Biochemist: A tyrosine lies on the target's beta sheet, beside a stretch of aliphatic side chains. The target is an Actinomycetota protein, the Na+-translocating membrane potential-generating system MpsC domain-containing protein, or possibly one domain of it.

Its sequence is: MTASQRESQGGDLRREISRALVELMKETTGRGPGRARTYINENVIVTLLRDTMTKAERTLLDEDKDEAVRDLRRLFQGVLREQAIETVQRITGRKVLAFLSDHALDPDYAIETFILEPGLTNDGS

The starting minibinder is: SEEELEEELRKKLEEILEKLRSGEISEDEAQEKADEAAERYAKKLEEAVAARRKTPSPARAVSMTFYNPRFKVLIHVVFRGDKLLAIIFIPDD

A model of the two together, with the target as the first chain:
Amino acid sequence: MTASQRESQGGDLRREISRALVELMKETTGRGPGRARTYINENVIVTLLRDTMTKAERTLLDEDKDEAVRDLRRLFQGVLREQAIETVQRITGRKVLAFLSDHALDPDYAIETFILEPGLTNDGS
Amino acid sequence: SEEELEEELRKKLEEILEKLRSGEISEDEAQEKADEAAERYAKKLEEAVAARRKTPSPARAVSMTFYNPRFKVLIHVVFRGDKLLAIIFIPDD
């Protein structure tokens, strides 16, 4: 495998993962994030999603119902979990060993972290 | 405490970011220093967690995100037990 081939695969994977996760969120919540960017560091994939707030969530925040928004986001993260893992496994062809999801309201972001094989087994066991 | 360990890491990462933005250190130097600080944090946290357990258990993957509003940067740290897996500086602009 040439260095050029590896670099092309890295760029393509990042874009494909970003696009797929945006589409997944759009299909699940009715609205996708406005922006997505994916970072890959060997076996760790991190996707930052911005402008994730729905119109309904903004209305609730305007009425000081922050905890309701946080609760709703927690529930959707649970619903999205299996599909997000499946999506990344399909795109990368590698097994996802762990999925970590976090979010904030100010600034408005969600950050999705996937830990793949084999990096988790390279500790020299 | 675990809160004290997290605050210590946050302060160190803020110092590194400040030096990077002032030009005192390069991006490579900032990454290296951040790796070292996060590795130290991961080891201290694992020692504290392990001290509370009677038997070993498999390490879990954990992530944490620090937002610096002054420089508009997210710092995302991923580790498993005492091993740092990644630390990524993410511009928020």

How do they meet?

Structural biologist: Three binder strands lie against that sheet. The binder's I88 and I90 touch the tyrosine, target Y39, while binder H76 rests on target V46 and I111 and hydrogen-bonds to T113. All structures and outcomes here are computed, with no affinity measurements behind them.

Biochemist: The first step mutates the binder with K12->E/P91->I. What happens?

Structural biologist: The pair is predicted to be neutral, so the parent sequence, our best design so far, stays. Helix position 12 has no steady target contact either way. Binder P91 makes a backbone hydrogen bond to target R50 that I91 lacks, with no evident net cost.

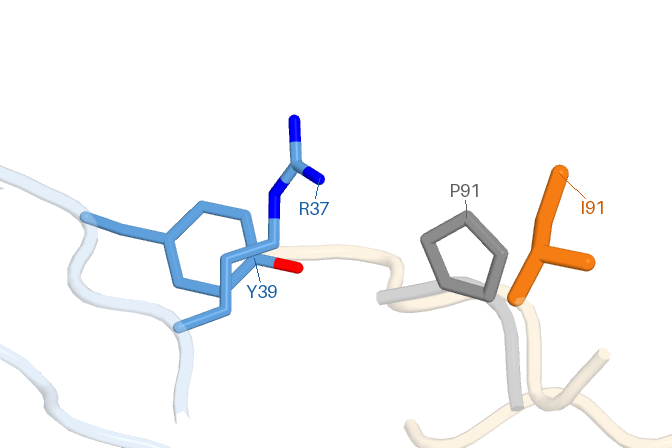
Binder P91->I near target R37 and Y39, with the old side chain gray, the new one orange and target residues blue. Only one of the repeated predictions is pictured each time, with dashes for its possible hydrogen bonds; the text counts only contacts that most of the models share.

Biochemist: What about L74->I, on the second strand?

Structural biologist: Affinity is expected to stay about the same, and leucine is retained. Both isomers sit against target L48 and Y109, so this hydrophobic patch seems to accept either branching pattern.

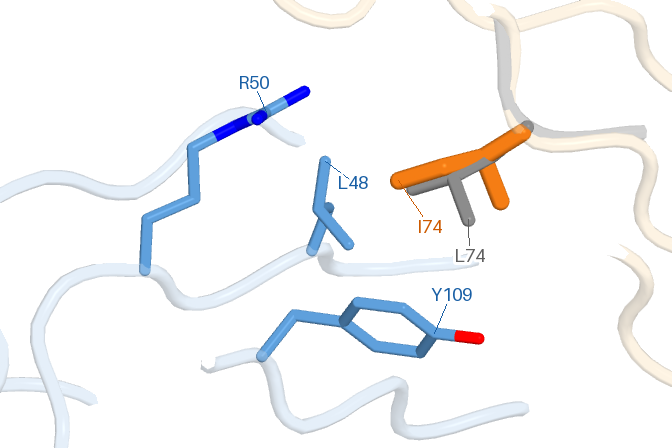
Binder L74->I with target L48, R50 and Y109.

Biochemist: And K83->R?

Structural biologist: The calculation has no preference, so lysine stays. This third-strand position keeps its positive charge, and neither side chain engages the target steadily.

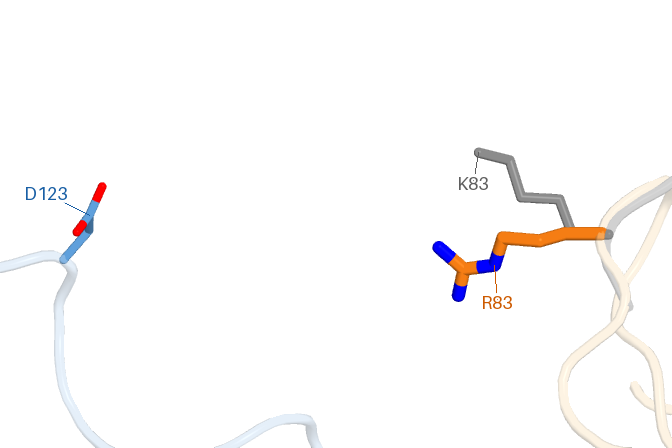
Binder K83->R with target D123.

Biochemist: How does A86->G fare on that same strand?

Structural biologist: It is expected to reduce affinity sharply and is dropped. The alanine methyl rests on target V44, and glycine loses that contact. Glycine also makes the backbone more flexible, which may unsettle the strand.

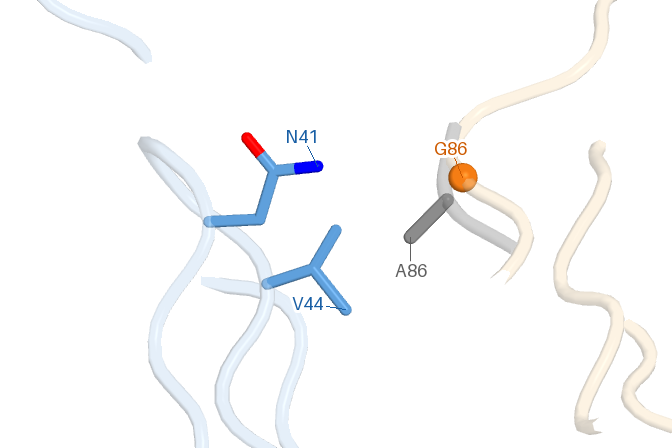
Binder A86->G with target N41 and V44.

Biochemist: What comes of A61->Y/Y67->K, both on the first strand?

Structural biologist: That pair is strongly disfavored by the calculation and is discarded. Binder A61 only grazes target A98, L100 and I115, whereas tyrosine presses against A98 and I115. Binder K67 still reaches target P107, as Y67 does, but binder T65 loses its contact with target Y109. Crowding at 61 or losing the ring at 67 could be responsible; this step cannot separate them.

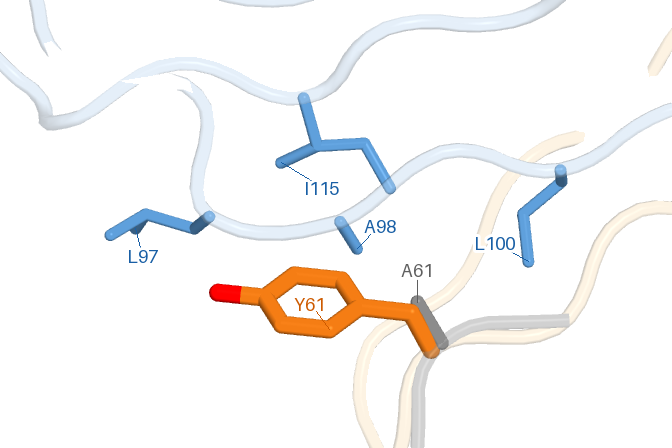
Binder A61->Y with target L97, A98, L100 and I115.

Biochemist: And R80->M/D93->E?

Structural biologist: Together they are predicted to be beneficial, giving a new parent sequence. On the second strand, R80 has no steady partner, while methionine lies against target I115, a sensible hydrophobic match. Binder A61 also settles onto target L100. Loop residue 93 goes from brushing target R35 and R50 to brushing R35 and R37. The added packing is a plausible reason, though neither mutation is tested alone.

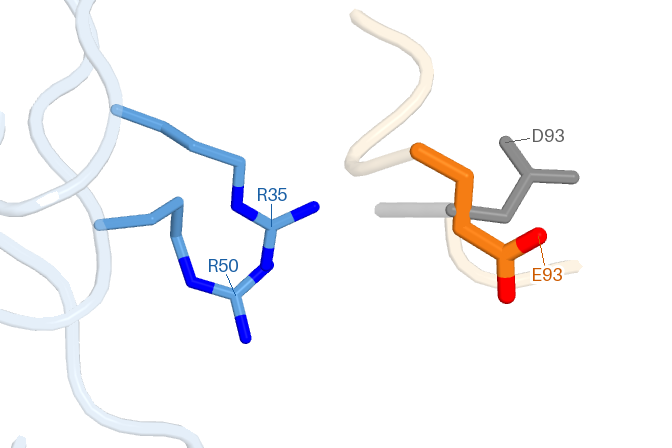
Binder D93->E with target R35 and R50.

Biochemist: On that background, what does A61->L do?

Structural biologist: It is far inferior by the score, so alanine stays. Alanine touches target L100, and leucine adds A98, F99 and I115. However, binder V78 loses target V44 and I115, and binder M80 loses I115 too. I infer that bulk here pushes the neighboring strand off its partners, so a residue can gain contacts at the interface's expense.

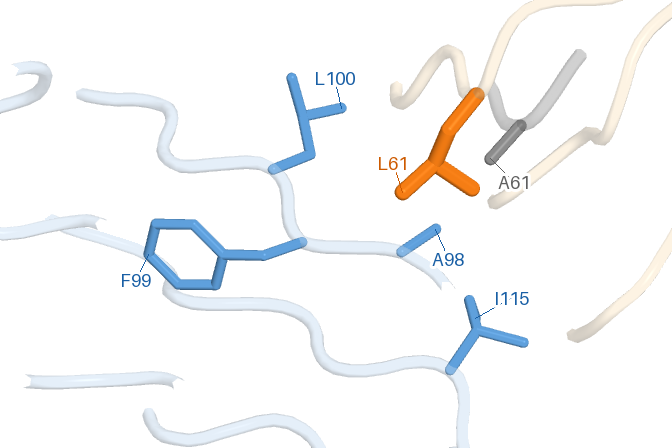
Binder A61->L with target A98, F99, L100 and I115.

Biochemist: What is the outcome for L74->P/D92->T?

Structural biologist: It is predicted to be severely deleterious and is not kept. In the parent sequence, L74 contacts target L48 and Y109, while loop residue D92 forms a salt bridge and a backbone hydrogen bond with target R50. The mutant cannot be placed reliably on the target, so its contacts are unknown. Proline tends to disrupt strands and threonine removes the charge; either could matter.

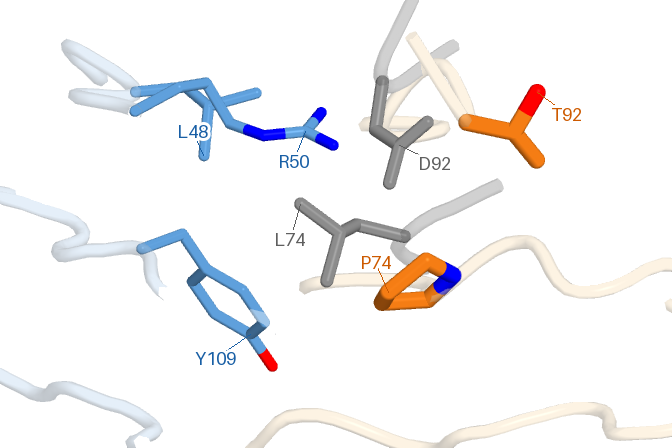
Binder L74->P/D92->T with target L48, R50 and Y109.

Biochemist: How about I90->Q, on the third strand?

Structural biologist: It is expected to reduce affinity, and isoleucine remains. I90 lies against target Y39 and L48. Glutamine keeps the L48 contact and hydrogen-bonds to Y39. Further hydrogen bonds appear, from binder T65 to target D102 and from the binder's L85 backbone to target N41, while binder L74 trades target L48 for I111. The new bonds may not repay the cost of stripping water from an amide in a hydrophobic patch.

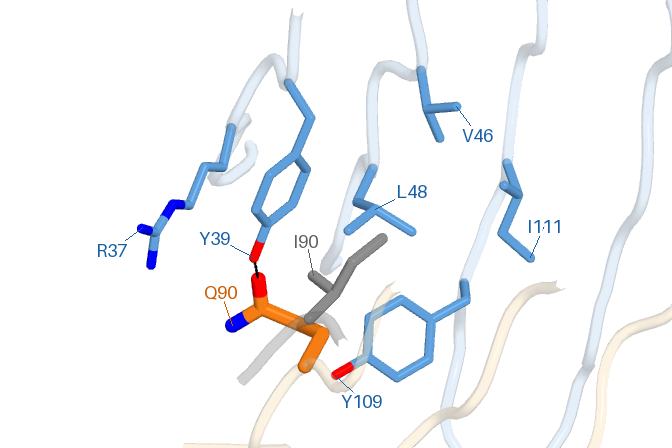
Binder I90->Q with target R37, Y39, V46, L48, Y109 and I111.

Biochemist: What follows from V62->S/P91->L?

Structural biologist: The result is about level by the score, leaving the parent sequence unchanged. Either residue at 62 only skims target L100. Position 91 exchanges glancing contacts with target R37, Y39 and L48 for one with R50. Both positions look peripheral.

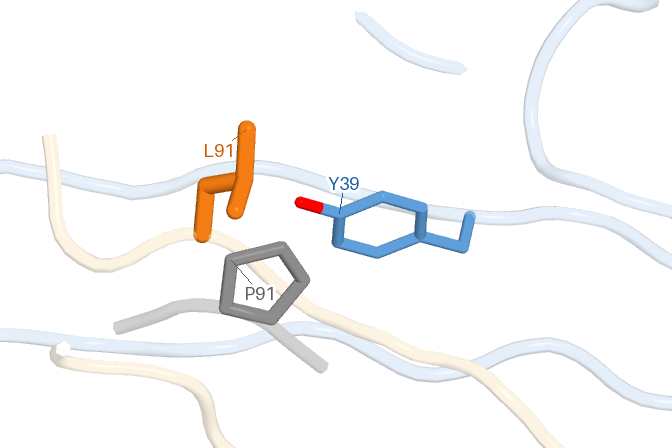
Binder P91->L with target Y39.

Biochemist: And Y67->V/F79->Y?

Structural biologist: The calculation disfavors it heavily, so neither is kept. Binder Y67 leans on target P107, a contact the shorter valine loses. Either ring at 79 only grazes target I115. A new salt bridge from binder E93 to target R37 does not rescue the design. Aromatic rings pack well against proline, so I suspect position 67, although the pairing leaves that unproven.

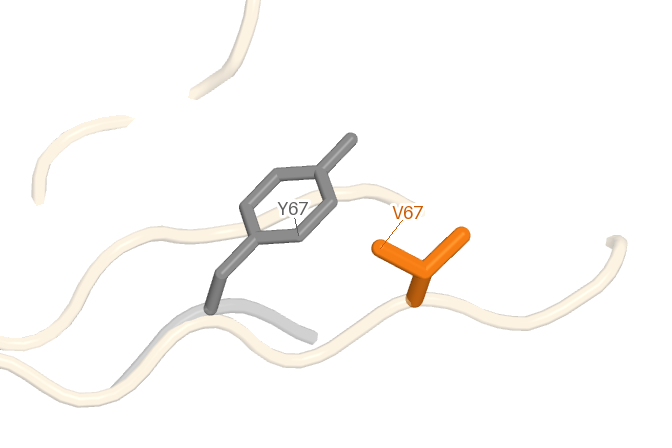
Binder Y67->V, with the old binder laid onto the new pose and no target residue close enough to draw.

Biochemist: What does I88->F do?

Structural biologist: It is expected to enhance affinity and joins the parent sequence. On the third strand, isoleucine touches target Y39 and V46. Phenylalanine keeps both and extends to N41 and V44. The larger, flat ring probably covers this part of the sheet more fully while giving the target's tyrosine an aromatic partner.

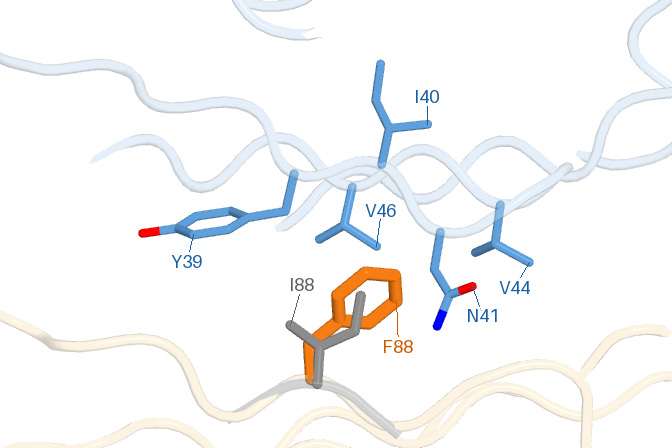
Binder I88->F with target Y39, I40, N41, V44 and V46.

Biochemist: And T65->L, on the first strand?

Structural biologist: That is predicted to be deleterious, so threonine stays. Both residues contact target Y109, and leucine adds I111. The contacts do not explain the loss, though threonine's beta branching may suit the strand better.

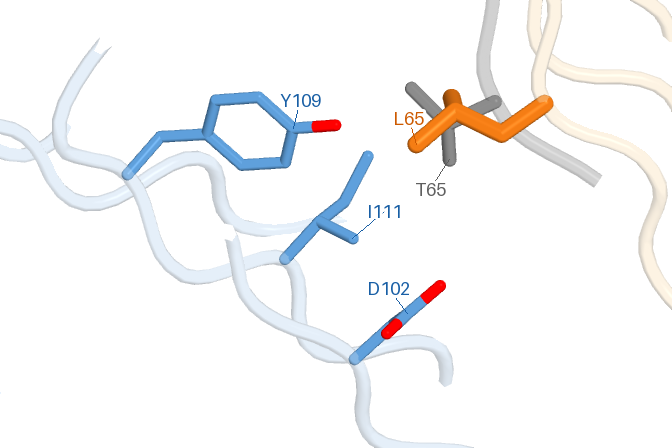
Binder T65->L with target D102, Y109 and I111.

Biochemist: How does E14->F/P91->I compare?

Structural biologist: It is superior by the score, and both mutations enter the parent sequence. Helix position 14 has no steady target contact before or after. Binder P91 brushes target Y39 and L48, and I91 brushes only Y39, so the contacts offer no explanation. P91->I also appears in the neutral first step, with another partner and background, and I cannot credit either mutation alone.

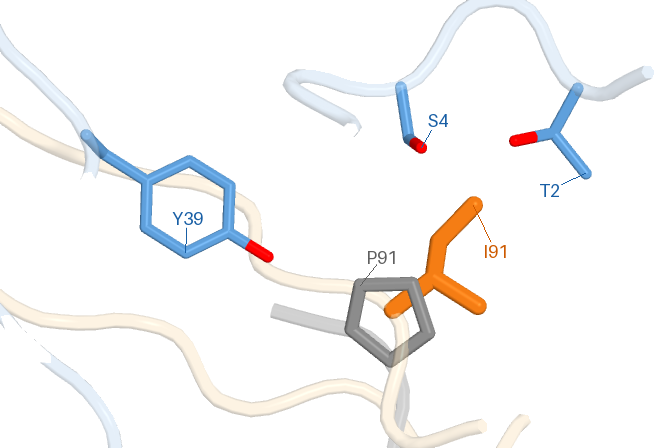
Binder P91->I with target T2, S4 and Y39.

Biochemist: What about Y67->F/F89->Y?

Structural biologist: This pair is disfavored by the calculation and set aside. Phenylalanine at 67 still meets target P107, and neither ring at 89 holds a target contact. The cost could come from removing one hydroxyl or adding the other; the contacts do not say.

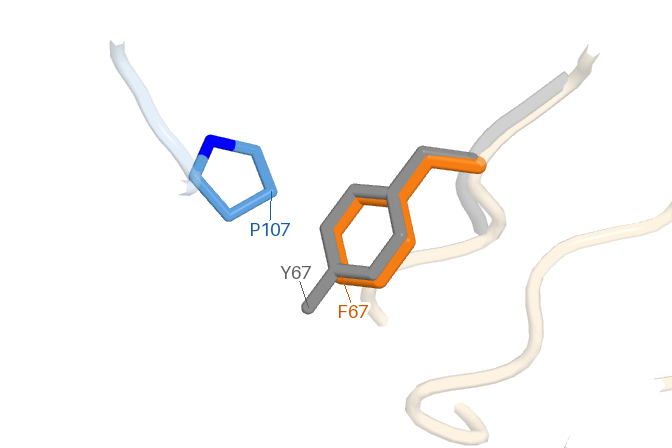
Binder Y67->F with target P107.

Biochemist: And E27->W/I90->M?

Structural biologist: It is predicted to be neutral and is not carried forward. Position 27, on the second helix, engages the target in neither form. Binder I90 now touches just target Y39, whereas methionine also reaches V46, L48 and I111, and binder T65 picks up target I111. Another hydrophobic residue seems acceptable at 90, but its wider reach brings no net gain in this pair.

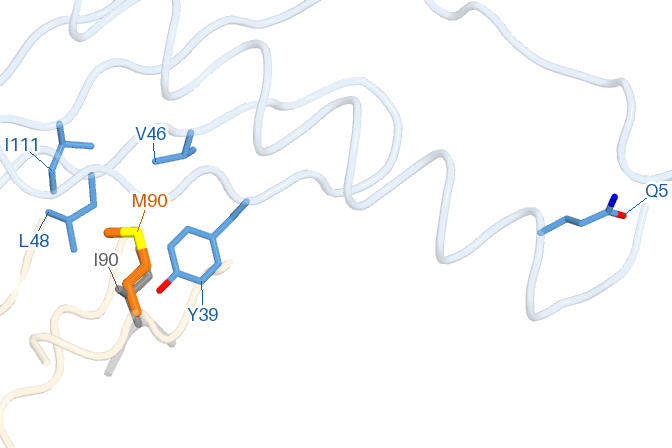
Binder I90->M with target Q5, Y39, V46, L48 and I111.

Biochemist: What happens with E93->Q?

Structural biologist: Little change in affinity is expected, so glutamate stays. Both residues form a backbone hydrogen bond with target R35, which may be why the side chain's charge matters little.

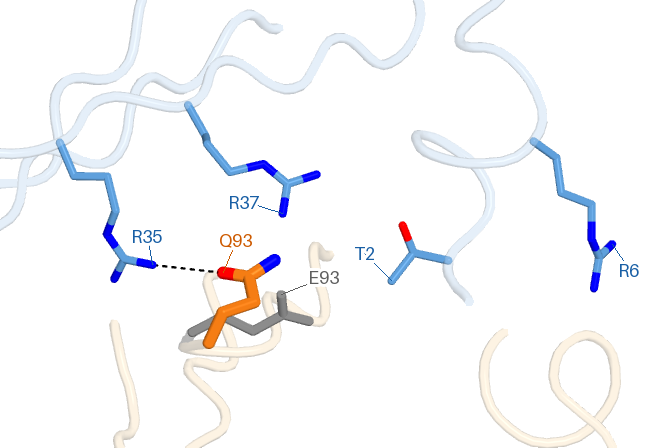
Binder E93->Q with target T2, R6, R35 and R37.

Biochemist: Which design is best overall?

Structural biologist: The one carrying E14->F/R80->M/I88->F/P91->I/D93->E. It is far superior to the start by the score, and its interface is predicted with confidence.

Its sequence is: SEEELEEELRKKLFEILEKLRSGEISEDEAQEKADEAAERYAKKLEEAVAARRKTPSPARAVSMTFYNPRFKVLIHVVFMGDKLLAIFFIIDE

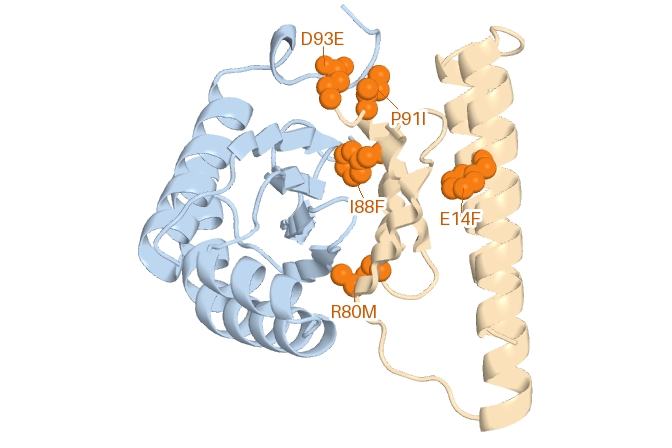
The whole final complex, with the target pale blue, the binder pale orange and side chains that differ from the start as orange spheres.

Biochemist: So what does this target want from a binder?

Structural biologist: The predictions favor a largely hydrophobic sheet face with each side chain sized to its site. The clearest gain is phenylalanine at binder 88, spanning target Y39, N41, V44 and V46. They also favor isoleucine or perhaps methionine at binder 90 against target Y39, and leucine or isoleucine at binder 74 against target L48 and Y109. Alanine suits binder 61 and 86, over target L100 and V44 respectively, and threonine suits binder 65 beside target Y109. Binder Y67 on target P107 and binder M80 on target I115 have support only from paired mutations.

The modelled interface also includes binder H76 hydrogen-bonded to target T113, binder V78 and L85 on target V44 and I115, and a salt bridge from binder D92 to target R50, though no step isolates their contributions. The predictions argue against bulk at binder 61, leucine at 65, glycine at 86 and glutamine at 90, and less certainly against proline at 74 or replacing the tyrosine at 67. They favor a larger side chain only at some positions, and extra contacts alone do not identify which.